# Nanobody variants against a LysR family transcriptional regulator

The target is a LysR family transcriptional regulator from Theionarchaea archaeon.

Target sequence, possibly a single domain: MKACCKIWLESYDGKFILGEGTAQLLHAIEEKGSLSEAARLREISYAHAWRKIREIEKNLGTKVVKRRRGGKSGGSSFLTGEGKALLEEYEQLKKSVEAALQV

Starting nanobody, numbered sequentially along the chain: QVQLQESGGGLVQAGGSLRLSCAASGRTISTYHMGWFRQAPGKEREFVAAIYANVRLRYDADSVKGRFAISRDNAKNTVYLQMNSLKPEDTAVYYCAAAEPNRGEFEPEDINYWGQGTQVTVSS

Predicted starting complex, target first:
């Protein structure tokens, strides 16, 4: 039998910010440089991925994903500095909790 | 209306440290994103660090990462910038900034309130 957990970040007033599913979406955006490709990797629609990002940004109060007006490759997407910092906070928490479960 | 007043600037030798303070009055800052910007002569005002309302999130510019640390004391209605390992290129006027949370970026045009600035001069 193996212990498992679910981890997410909330604002102080209890609004959802980031969990594993949305953290993986942000990772995919950083890896692919494209929200549409990240959505494909995560097996969700582009509209769903975009809605998730907008909800994070609304509850956080700042942008997490930036679009770059592209040349030949069209538009691209990448994490803002805040987006990277948020993802790092989540991954550090996850690492700490997973270590505690290994007793 | 929020009024922001910086203090703690001055002259320091390279490798030294300073702590800037930003005292707020008029309203509590606990619900604002707070941050620091700086402006060297002949350059645009640039982002230094931010601490975010309602979450335990901080973000530092790459040029100061590992050397500067922003913090907040809501009981004193004050934001701090601890600056360590100072370099001549850190010489600038440092401005405290406050923004209401929204879906905008923490950029100069999104800032609701600015302090008057405090000079930091780092000599070699």
């Amino acid at each position: 039998m193996k212990a498992c957990c679910k981890i997410w970040l909330e604002s102080y007033d209890g609004k959802f910010i980031l969990g594993e599913g949305t953290a993986q979406l942000l990772h995919a955006i950083e890896e692919k440089g494209s929200l549409s490709e990240a959505a494909r990797l995560r097996e969700i629609s582009y509209a769903h991925a975009w809605r998730k990002i907008r909800e994070i940004e609304k509850n956080l109060g700042t942008k997490v994903v930036k679009r770059r007006r592209g040349g030949k490759s069209g538009g691209s997407s990448f994490l803002t500095g805040e987006g990277k910092a948020l993802l790092e906070e989540y991954e550090q928490l996850k690492k700490s909790v997973e270590a505690a479960l290994q007793v | 209306q929020v009024q922001l007043q910086e203090s703690g600037g001055g002259l320091v030798q390279a490798g030294g440290s300073l702590r800037l303070s930003c005292a707020a009055s008029g309203r509590t800052i606990s619900t604002y994103h707070m941050g620091w910007f700086r402006q060297a002569p002949g350059k645009e005002r640039e982002f230094v660090a931010a601490i975010y309302a309602n979450v335990r999130l901080r973000y530092d510019a790459d040029s100061v990462k590992g050397r500067f640390a922003i913090s907040r004391d809501n009981a004193k209605n004050t934001v701090y910038l601890q600056m360590n390992s100072l370099k001549p290129e850190d010489t600038a006027v440092y401005y405290c900034a406050a923004a209401e949370p929204n879906r905008g970026e923490f950029e100069p045009e999104d800032i609701n309130y600015w302090g008057q600035g405090t000079q930091v001069t780092v000599s070699s």

All structures and shifts in binding here come from a model's assessment of each interface, not from measurement.

## Candidate 1: N54W/Y59Q

With the starting nanobody as the reference, what does N54W/Y59Q in CDR2 do?

Prediction: It is predicted to bind far worse. In the reference, Asn54 forms a backbone hydrogen bond with target Tyr12, and Tyr59 lies against target Gly81 and Glu82. The candidate cannot be placed reliably, so crowding by tryptophan and loss of the tyrosine ring both remain possible causes.

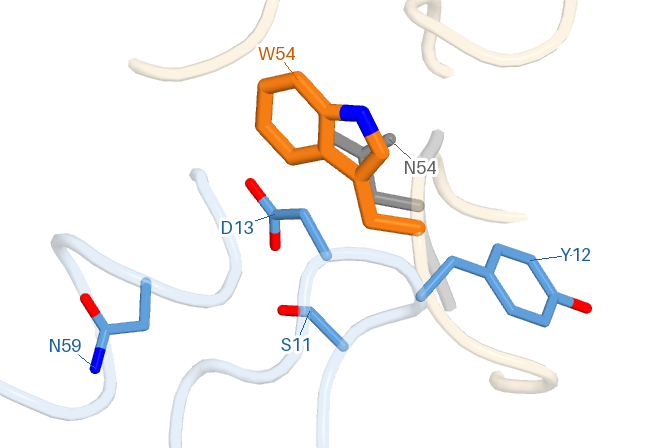
N54W beside target Ser11, Tyr12, Asp13 and Asn59, with the old side chain gray, the new one orange and target residues blue. Each close-up shows one of several predicted models, with close polar atoms joined by dashes; the text goes by what most predictions agree on, which may be fewer bonds.

## Candidate 2: S30D/H33N

How does the CDR1 pair S30D/H33N fare?

Prediction: Much weaker binding is predicted, with no dependable arrangement of the complex. The binder's Ser30 has no lasting contact, whereas its His33 hydrogen-bonds to the backbone of target Gly61. The shorter asparagine may fail to reach, though the new charge at position 30 could also matter.

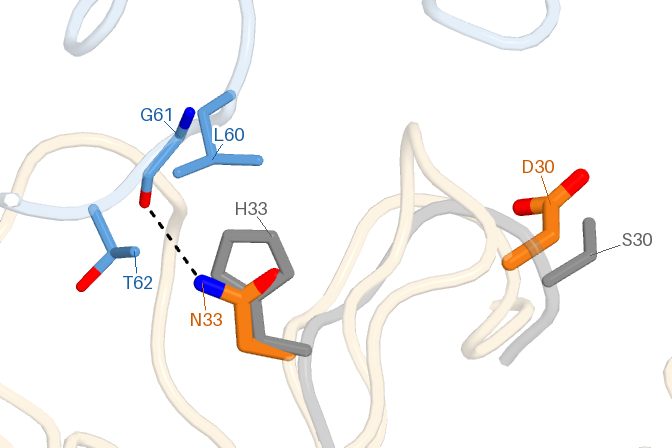
H33N and S30D with target Leu60, Gly61 and Thr62.

## Candidate 3: Y52N/N102L

What follows from Y52N in CDR2 together with N102L in CDR3?

Prediction: This candidate is predicted to bind much more weakly, and its position on the target is uncertain. The reference's Tyr52 rests against target Thr62 and Glu82 and hydrogen-bonds to the latter, a dual role that asparagine is probably too small to fill. Leucine might also disturb the backbone bonds from binder position 102 to target Gly61 and Thr62.

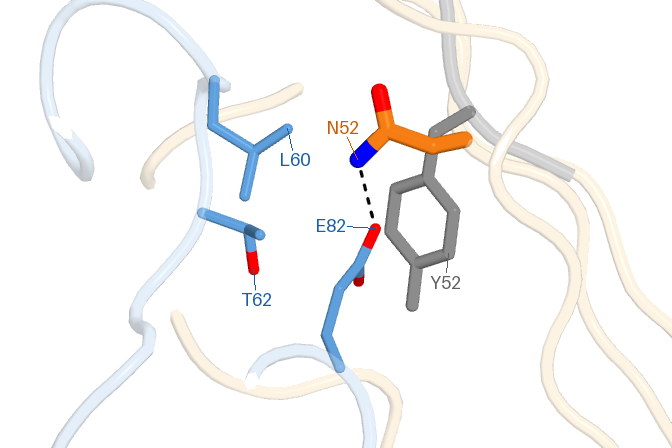
Y52N with target Leu60, Thr62 and Glu82.

## Candidate 4: H33N/N102G

How does H33N/N102G compare with the reference?

Prediction: It is predicted to bind far worse, without a trustworthy pose. Both original residues hydrogen-bond to the target loop at Gly61, His33 through its side chain and Asn102 through its backbone. H33N is shared with candidate 2, which makes it a suspect, but neither pair isolates it.

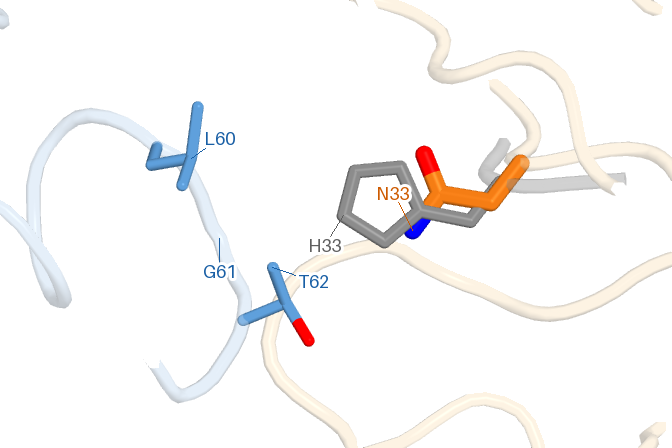
H33N near target Leu60, Gly61 and Thr62.

## Candidate 5: Y52V/R103L

What happens when Y52V/R103L introduces two aliphatic side chains?

Prediction: Predicted binding falls sharply, and no clear pose emerges. The binder's Arg103 lies along target Arg54, Glu57 and Lys58. Leucine removes a positive charge close to Arg54 but has less reach, while valine lacks the ring and hydroxyl of Tyr52. These losses seem to outweigh any relief of repulsion.

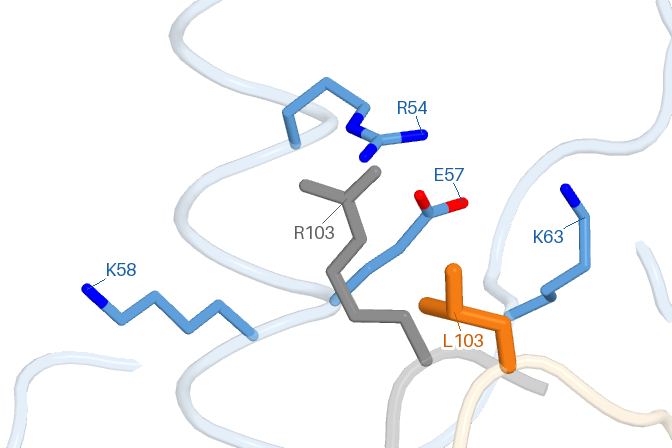
R103L with target Arg54, Glu57, Lys58 and Lys63.

## Candidate 6: F106A

What is the effect of removing a CDR3 ring with F106A?

Prediction: The candidate is predicted to bind about as well as the reference, and the change is not kept. The binder's Phe106 only grazes target Thr62 and Glu82, and alanine still brushes Glu82. The ring appears to contribute little.

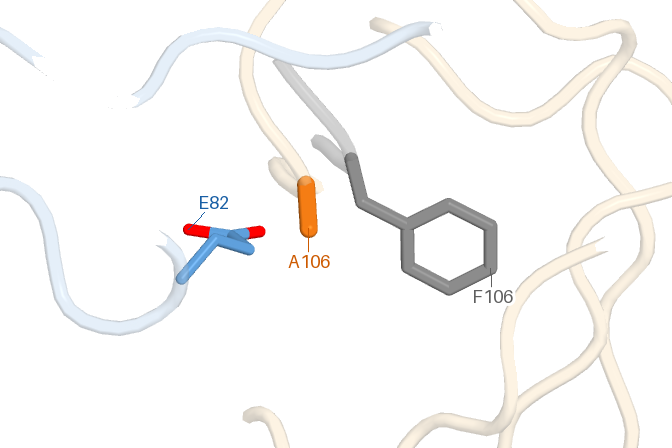
F106A beside target Glu82.

## Candidate 7: Y52P/Y59D

What comes of replacing two CDR2 tyrosines with Y52P/Y59D?

Prediction: Far weaker binding is expected, and the new contacts cannot be read with confidence. Both rings sit against target Glu82 in the reference. Proline cannot supply Tyr52's hydrogen bond, and aspartate would bring a negative charge toward that glutamate, so either could do harm.

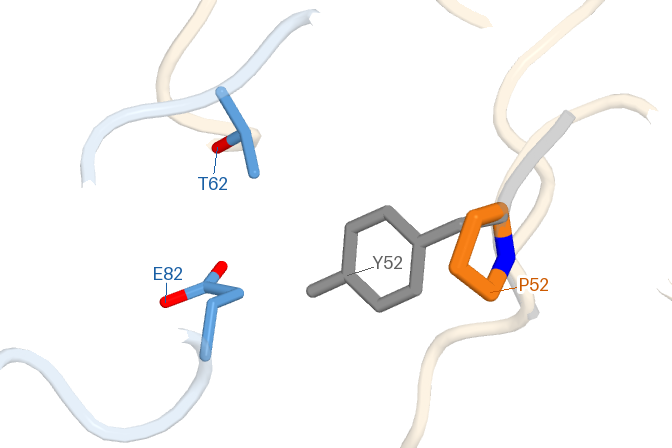
Y52P overlaid on the reference pose, with target Thr62 and Glu82.

## Candidate 8: N54L/F106H

Where does N54L/F106H leave the nanobody?

Prediction: It is predicted to bind worse. Leu54 keeps the backbone bond to target Tyr12, and His106 now packs against and hydrogen-bonds to target Glu82. However, the binder's Arg103 loses its contact with target Glu57, while its Gly104 and Glu105 lose a backbone bond and packing, respectively, with target Lys63. A local gain may come at the expense of CDR3's overall fit.

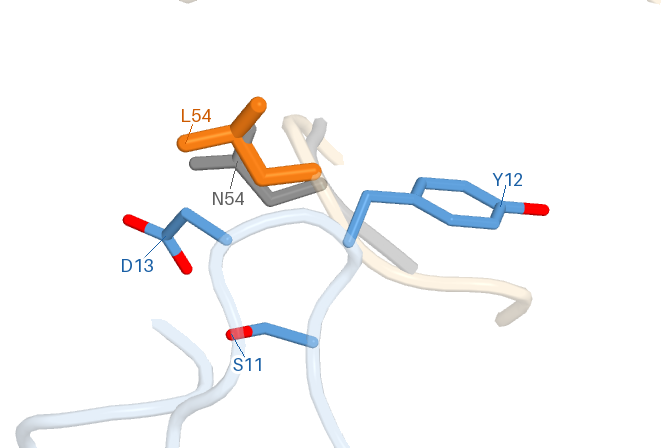
N54L with target Ser11, Tyr12 and Asp13.

## Candidate 9: P101S

Does P101S in CDR3 alter binding, and if so, which way?

Prediction: The nanobody is predicted to bind more weakly. Proline and serine both just skim target Gly61, yet the binder's Asn102 loses its backbone bond to Gly61 and its Arg103 comes off target Glu57. Proline's rigid ring probably helps hold these neighbours in place.

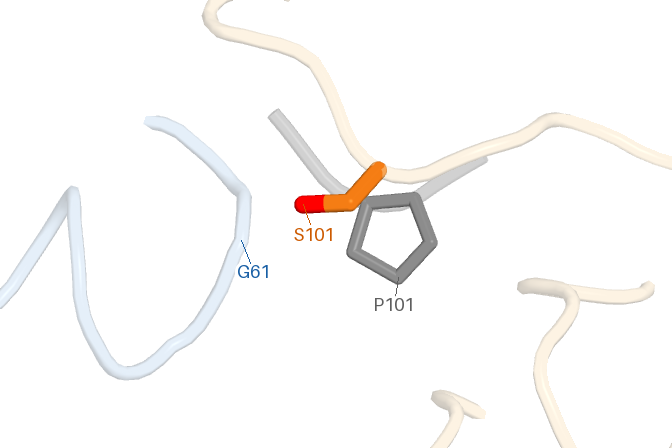
P101S next to target Gly61.

## Candidate 10: N54P

What does N54P do on its own?

Prediction: Binding is predicted to be far worse, with no reliable placement on the target. Binder position 54 bonds to target Tyr12 through the main chain, a bond that leucine preserves. Proline has no amide hydrogen and restricts backbone angles, so it may break this bond or reshape CDR2.

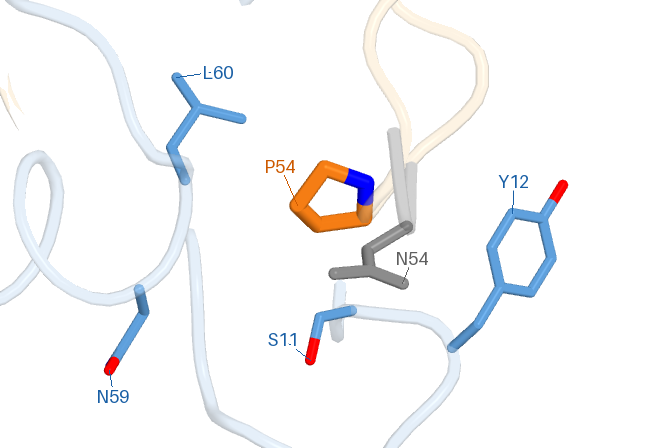
N54P with target Ser11, Tyr12, Asn59 and Leu60.

## Candidate 11: V55L/Y59P

How does the nanobody respond to V55L/Y59P in CDR2?

Prediction: It is predicted to bind much more weakly, and the complex is poorly defined. The reference's Val55 fits against target Ser11 and Leu60, where leucine may be too long. Proline removes the ring that covers target Gly81 and Glu82 and could distort the binder's backbone. The two effects cannot be separated.

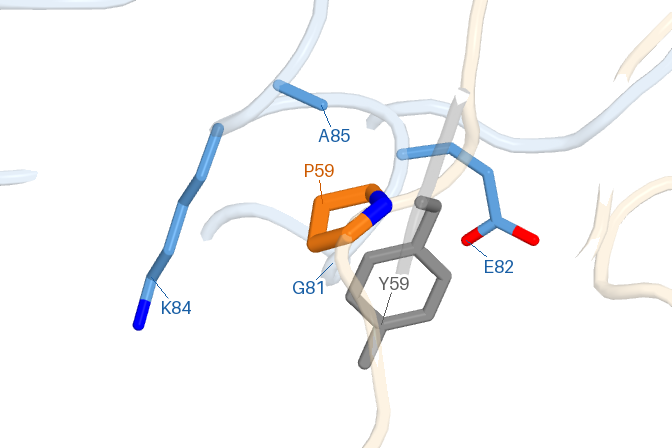
Y59P superimposed on the reference pose, with target Gly81, Glu82, Lys84 and Ala85.

## Candidate 12: Y52T/R103Y

What if Y52T/R103Y removes one tyrosine and adds another?

Prediction: A large loss of binding is predicted, leaving no credible pose. Threonine has a hydroxyl but probably cannot reach target Glu82 as Tyr52 does. Whatever Tyr103 might offer the target helix around Arg54, it does not rescue the pair.

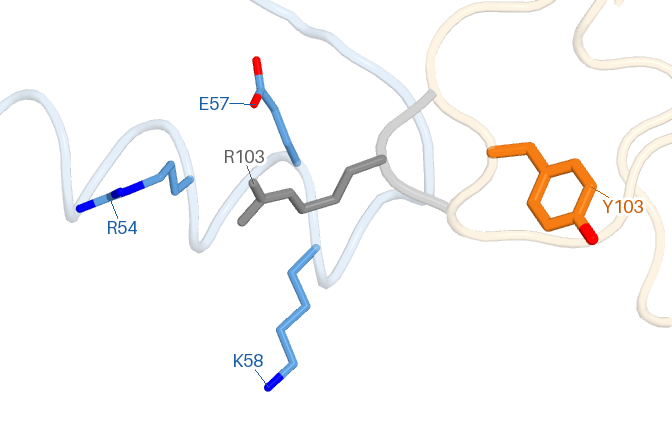
R103Y laid over the reference pose, with target Arg54, Glu57 and Lys58.

## Candidate 13: Y59R/G104Q

What results from combining Y59R in CDR2 with G104Q in CDR3?

Prediction: This candidate is predicted to bind better and becomes the reference. Arg59 keeps tyrosine's packing against target Gly81 and Glu82, extends it to Ala85 and forms a salt bridge with Glu82. Gln104 retains glycine's backbone bonds to target Thr62 and Lys63.

Elsewhere, the binder's Phe106 gains a backbone hydrogen bond to target Glu82, and its Glu105 meets target Thr80, although it also nears the like-charged Glu82. A long, positive side chain beside an acidic helix residue is a plausible explanation, but neither change is tested alone.

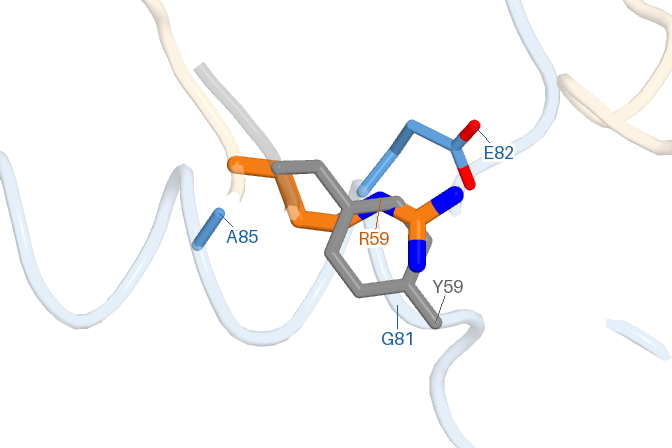
Y59R with target Gly81, Glu82 and Ala85.

## Candidate 14: H33R

With Y59R/G104Q in place, what does H33R do?

Prediction: It is predicted to bind far worse. The reference's His33 both touches target Gly61 and hydrogen-bonds to its backbone. Arginine can also donate hydrogen bonds, but its length and charge may not suit this close fit. The modelled complex is too uncertain to confirm that.

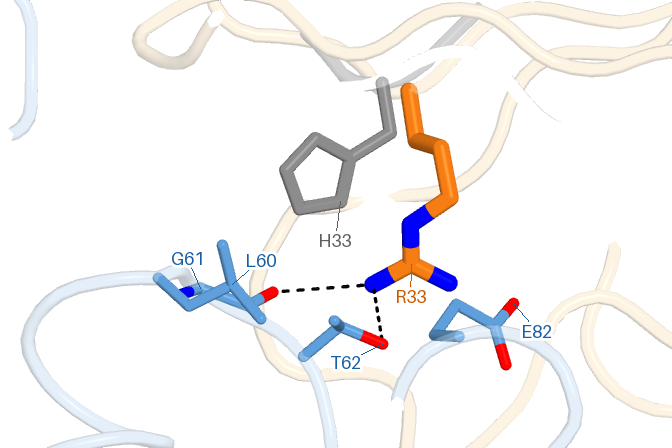
H33R with target Leu60, Gly61, Thr62 and Glu82.

## Candidate 15: V55L/Q104I

How does V55L/Q104I measure up?

Prediction: Much weaker binding is predicted, with no settled pose. Leucine may again crowd target Ser11 and Leu60. Isoleucine, which branches next to the main chain, could strain the backbone bonds to target Thr62 and Lys63 that glycine and glutamine both allow. Either change could be responsible.

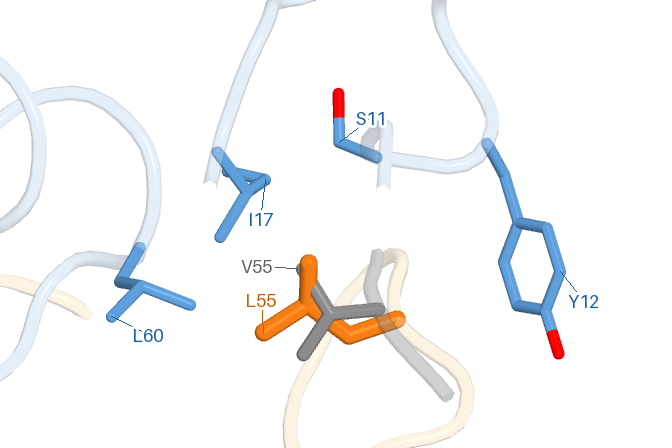
V55L among target Ser11, Tyr12, Ile17 and Leu60.

## Candidate 16: Y52D

What is the outcome of the single change Y52D?

Prediction: The nanobody is predicted to bind far more weakly and cannot be positioned with confidence. Aspartate gives up the ring that lies on target Thr62 and Glu82, and swaps a hydrogen-bond donor for a charge likely to repel Glu82. Loss of tyrosine's packing and reach would also fit the asparagine, valine, proline and threonine candidates.

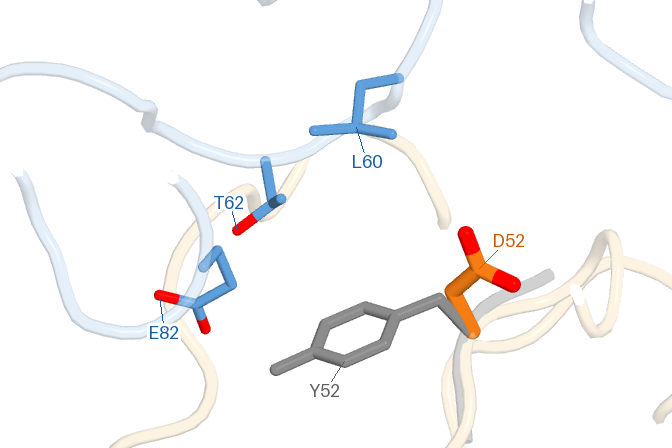
Y52D overlaid on the reference pose, with target Leu60, Thr62 and Glu82.

## Candidate 17: T28S/N102G

What do the smaller residues of T28S/N102G bring to CDR1 and CDR3?

Prediction: The candidate is predicted to bind more tightly, and both changes enter the reference. Binder position 28 has no steady contact before or after. Asn102 bonds only to the backbone of target Gly61 in the outgoing reference, whereas Gly102 bonds to both Gly61 and Thr62. Meanwhile, the binder's Arg103 loses its packing with target Lys58 and a backbone bond to Gly61.

Glycine's flexibility may ease the pairing of the two loops, though T28S could contribute. The result also adds to the suspicion on H33N in candidate 4, which carries N102G in a different background.

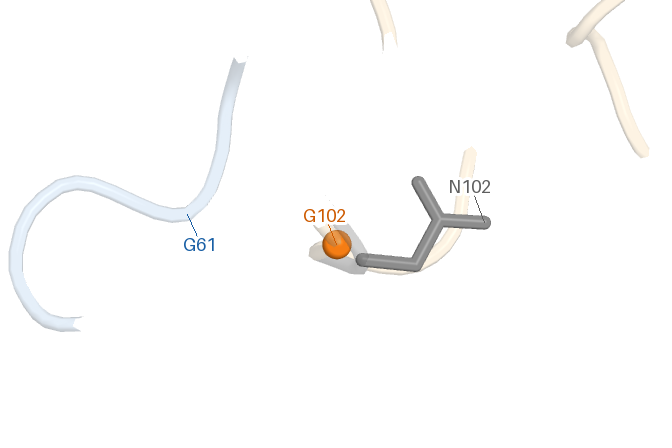
N102G beside target Gly61.

## Candidate 18: A99M

How does lengthening a CDR3 side chain with A99M play out?

Prediction: Tighter binding is predicted, and the change is kept. Ala99 makes no persistent contact, while Met99 lightly touches target Thr62. Methionine may fill space or support the loop, but so faint a contact does not fully explain the gain.

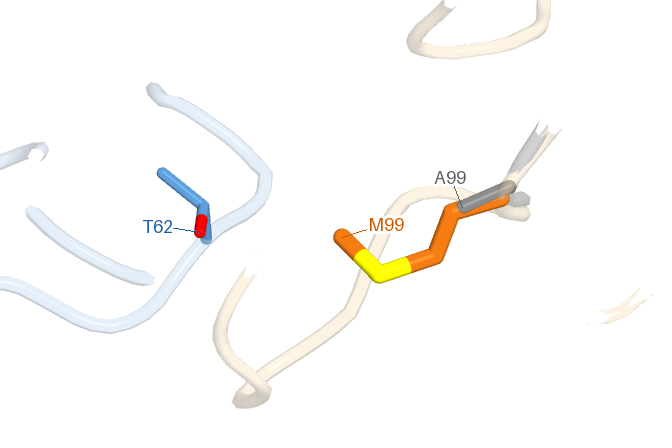
A99M near target Thr62.

## The design with T28S/Y59R/A99M/N102G/G104Q

Candidate 18 is the best overall. It is predicted to bind far better than the starting nanobody, and its interface is modelled with confidence.

Final sequence: QVQLQESGGGLVQAGGSLRLSCAASGRSISTYHMGWFRQAPGKEREFVAAIYANVRLRRDADSVKGRFAISRDNAKNTVYLQMNSLKPEDTAVYYCAAMEPGRQEFEPEDINYWGQGTQVTVSS

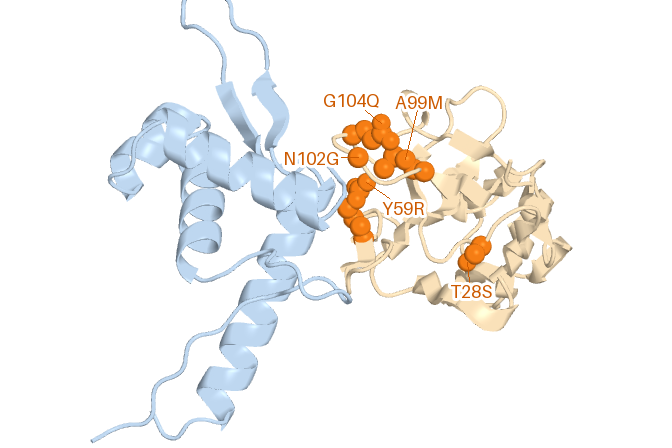
The whole final complex, with the target pale blue, the binder pale orange and side chains that differ from the start as orange spheres.

## What this target wants from a binder

At the target helix bearing Glu82, the predictions favor binder side chains that combine packing with a polar bond: tyrosine at 52 and arginine at 59, the latter tested only alongside Gln104. The binder's Val55 and Leu57 supply aliphatic contacts around target Leu60, with Leu57, which is never varied, also reaching Ala85 and Leu86. The binder's Asn54 bonds to the backbone of target Tyr12 and, in the final design, to Asp13, suggesting a place for a small polar side chain.

Along the target loop from Gly61 to Lys63, the predictions favor histidine at binder position 33 and a CDR3 shaped for backbone hydrogen bonds. That means keeping Pro101, with methionine at 99 and, in the best combination, glycine at 102 and glutamine at 104. The binder's Glu105 adds a salt bridge to target Lys66, while the ring of its Phe106 seems dispensable in the starting design.

The clearest changes to avoid are Y52D, H33R, N54P and, less severely, P101S, each predicted to weaken binding on its own. H33N, V55L and the other replacements of Tyr52 also look unfavorable, though the evidence against them comes only from paired changes.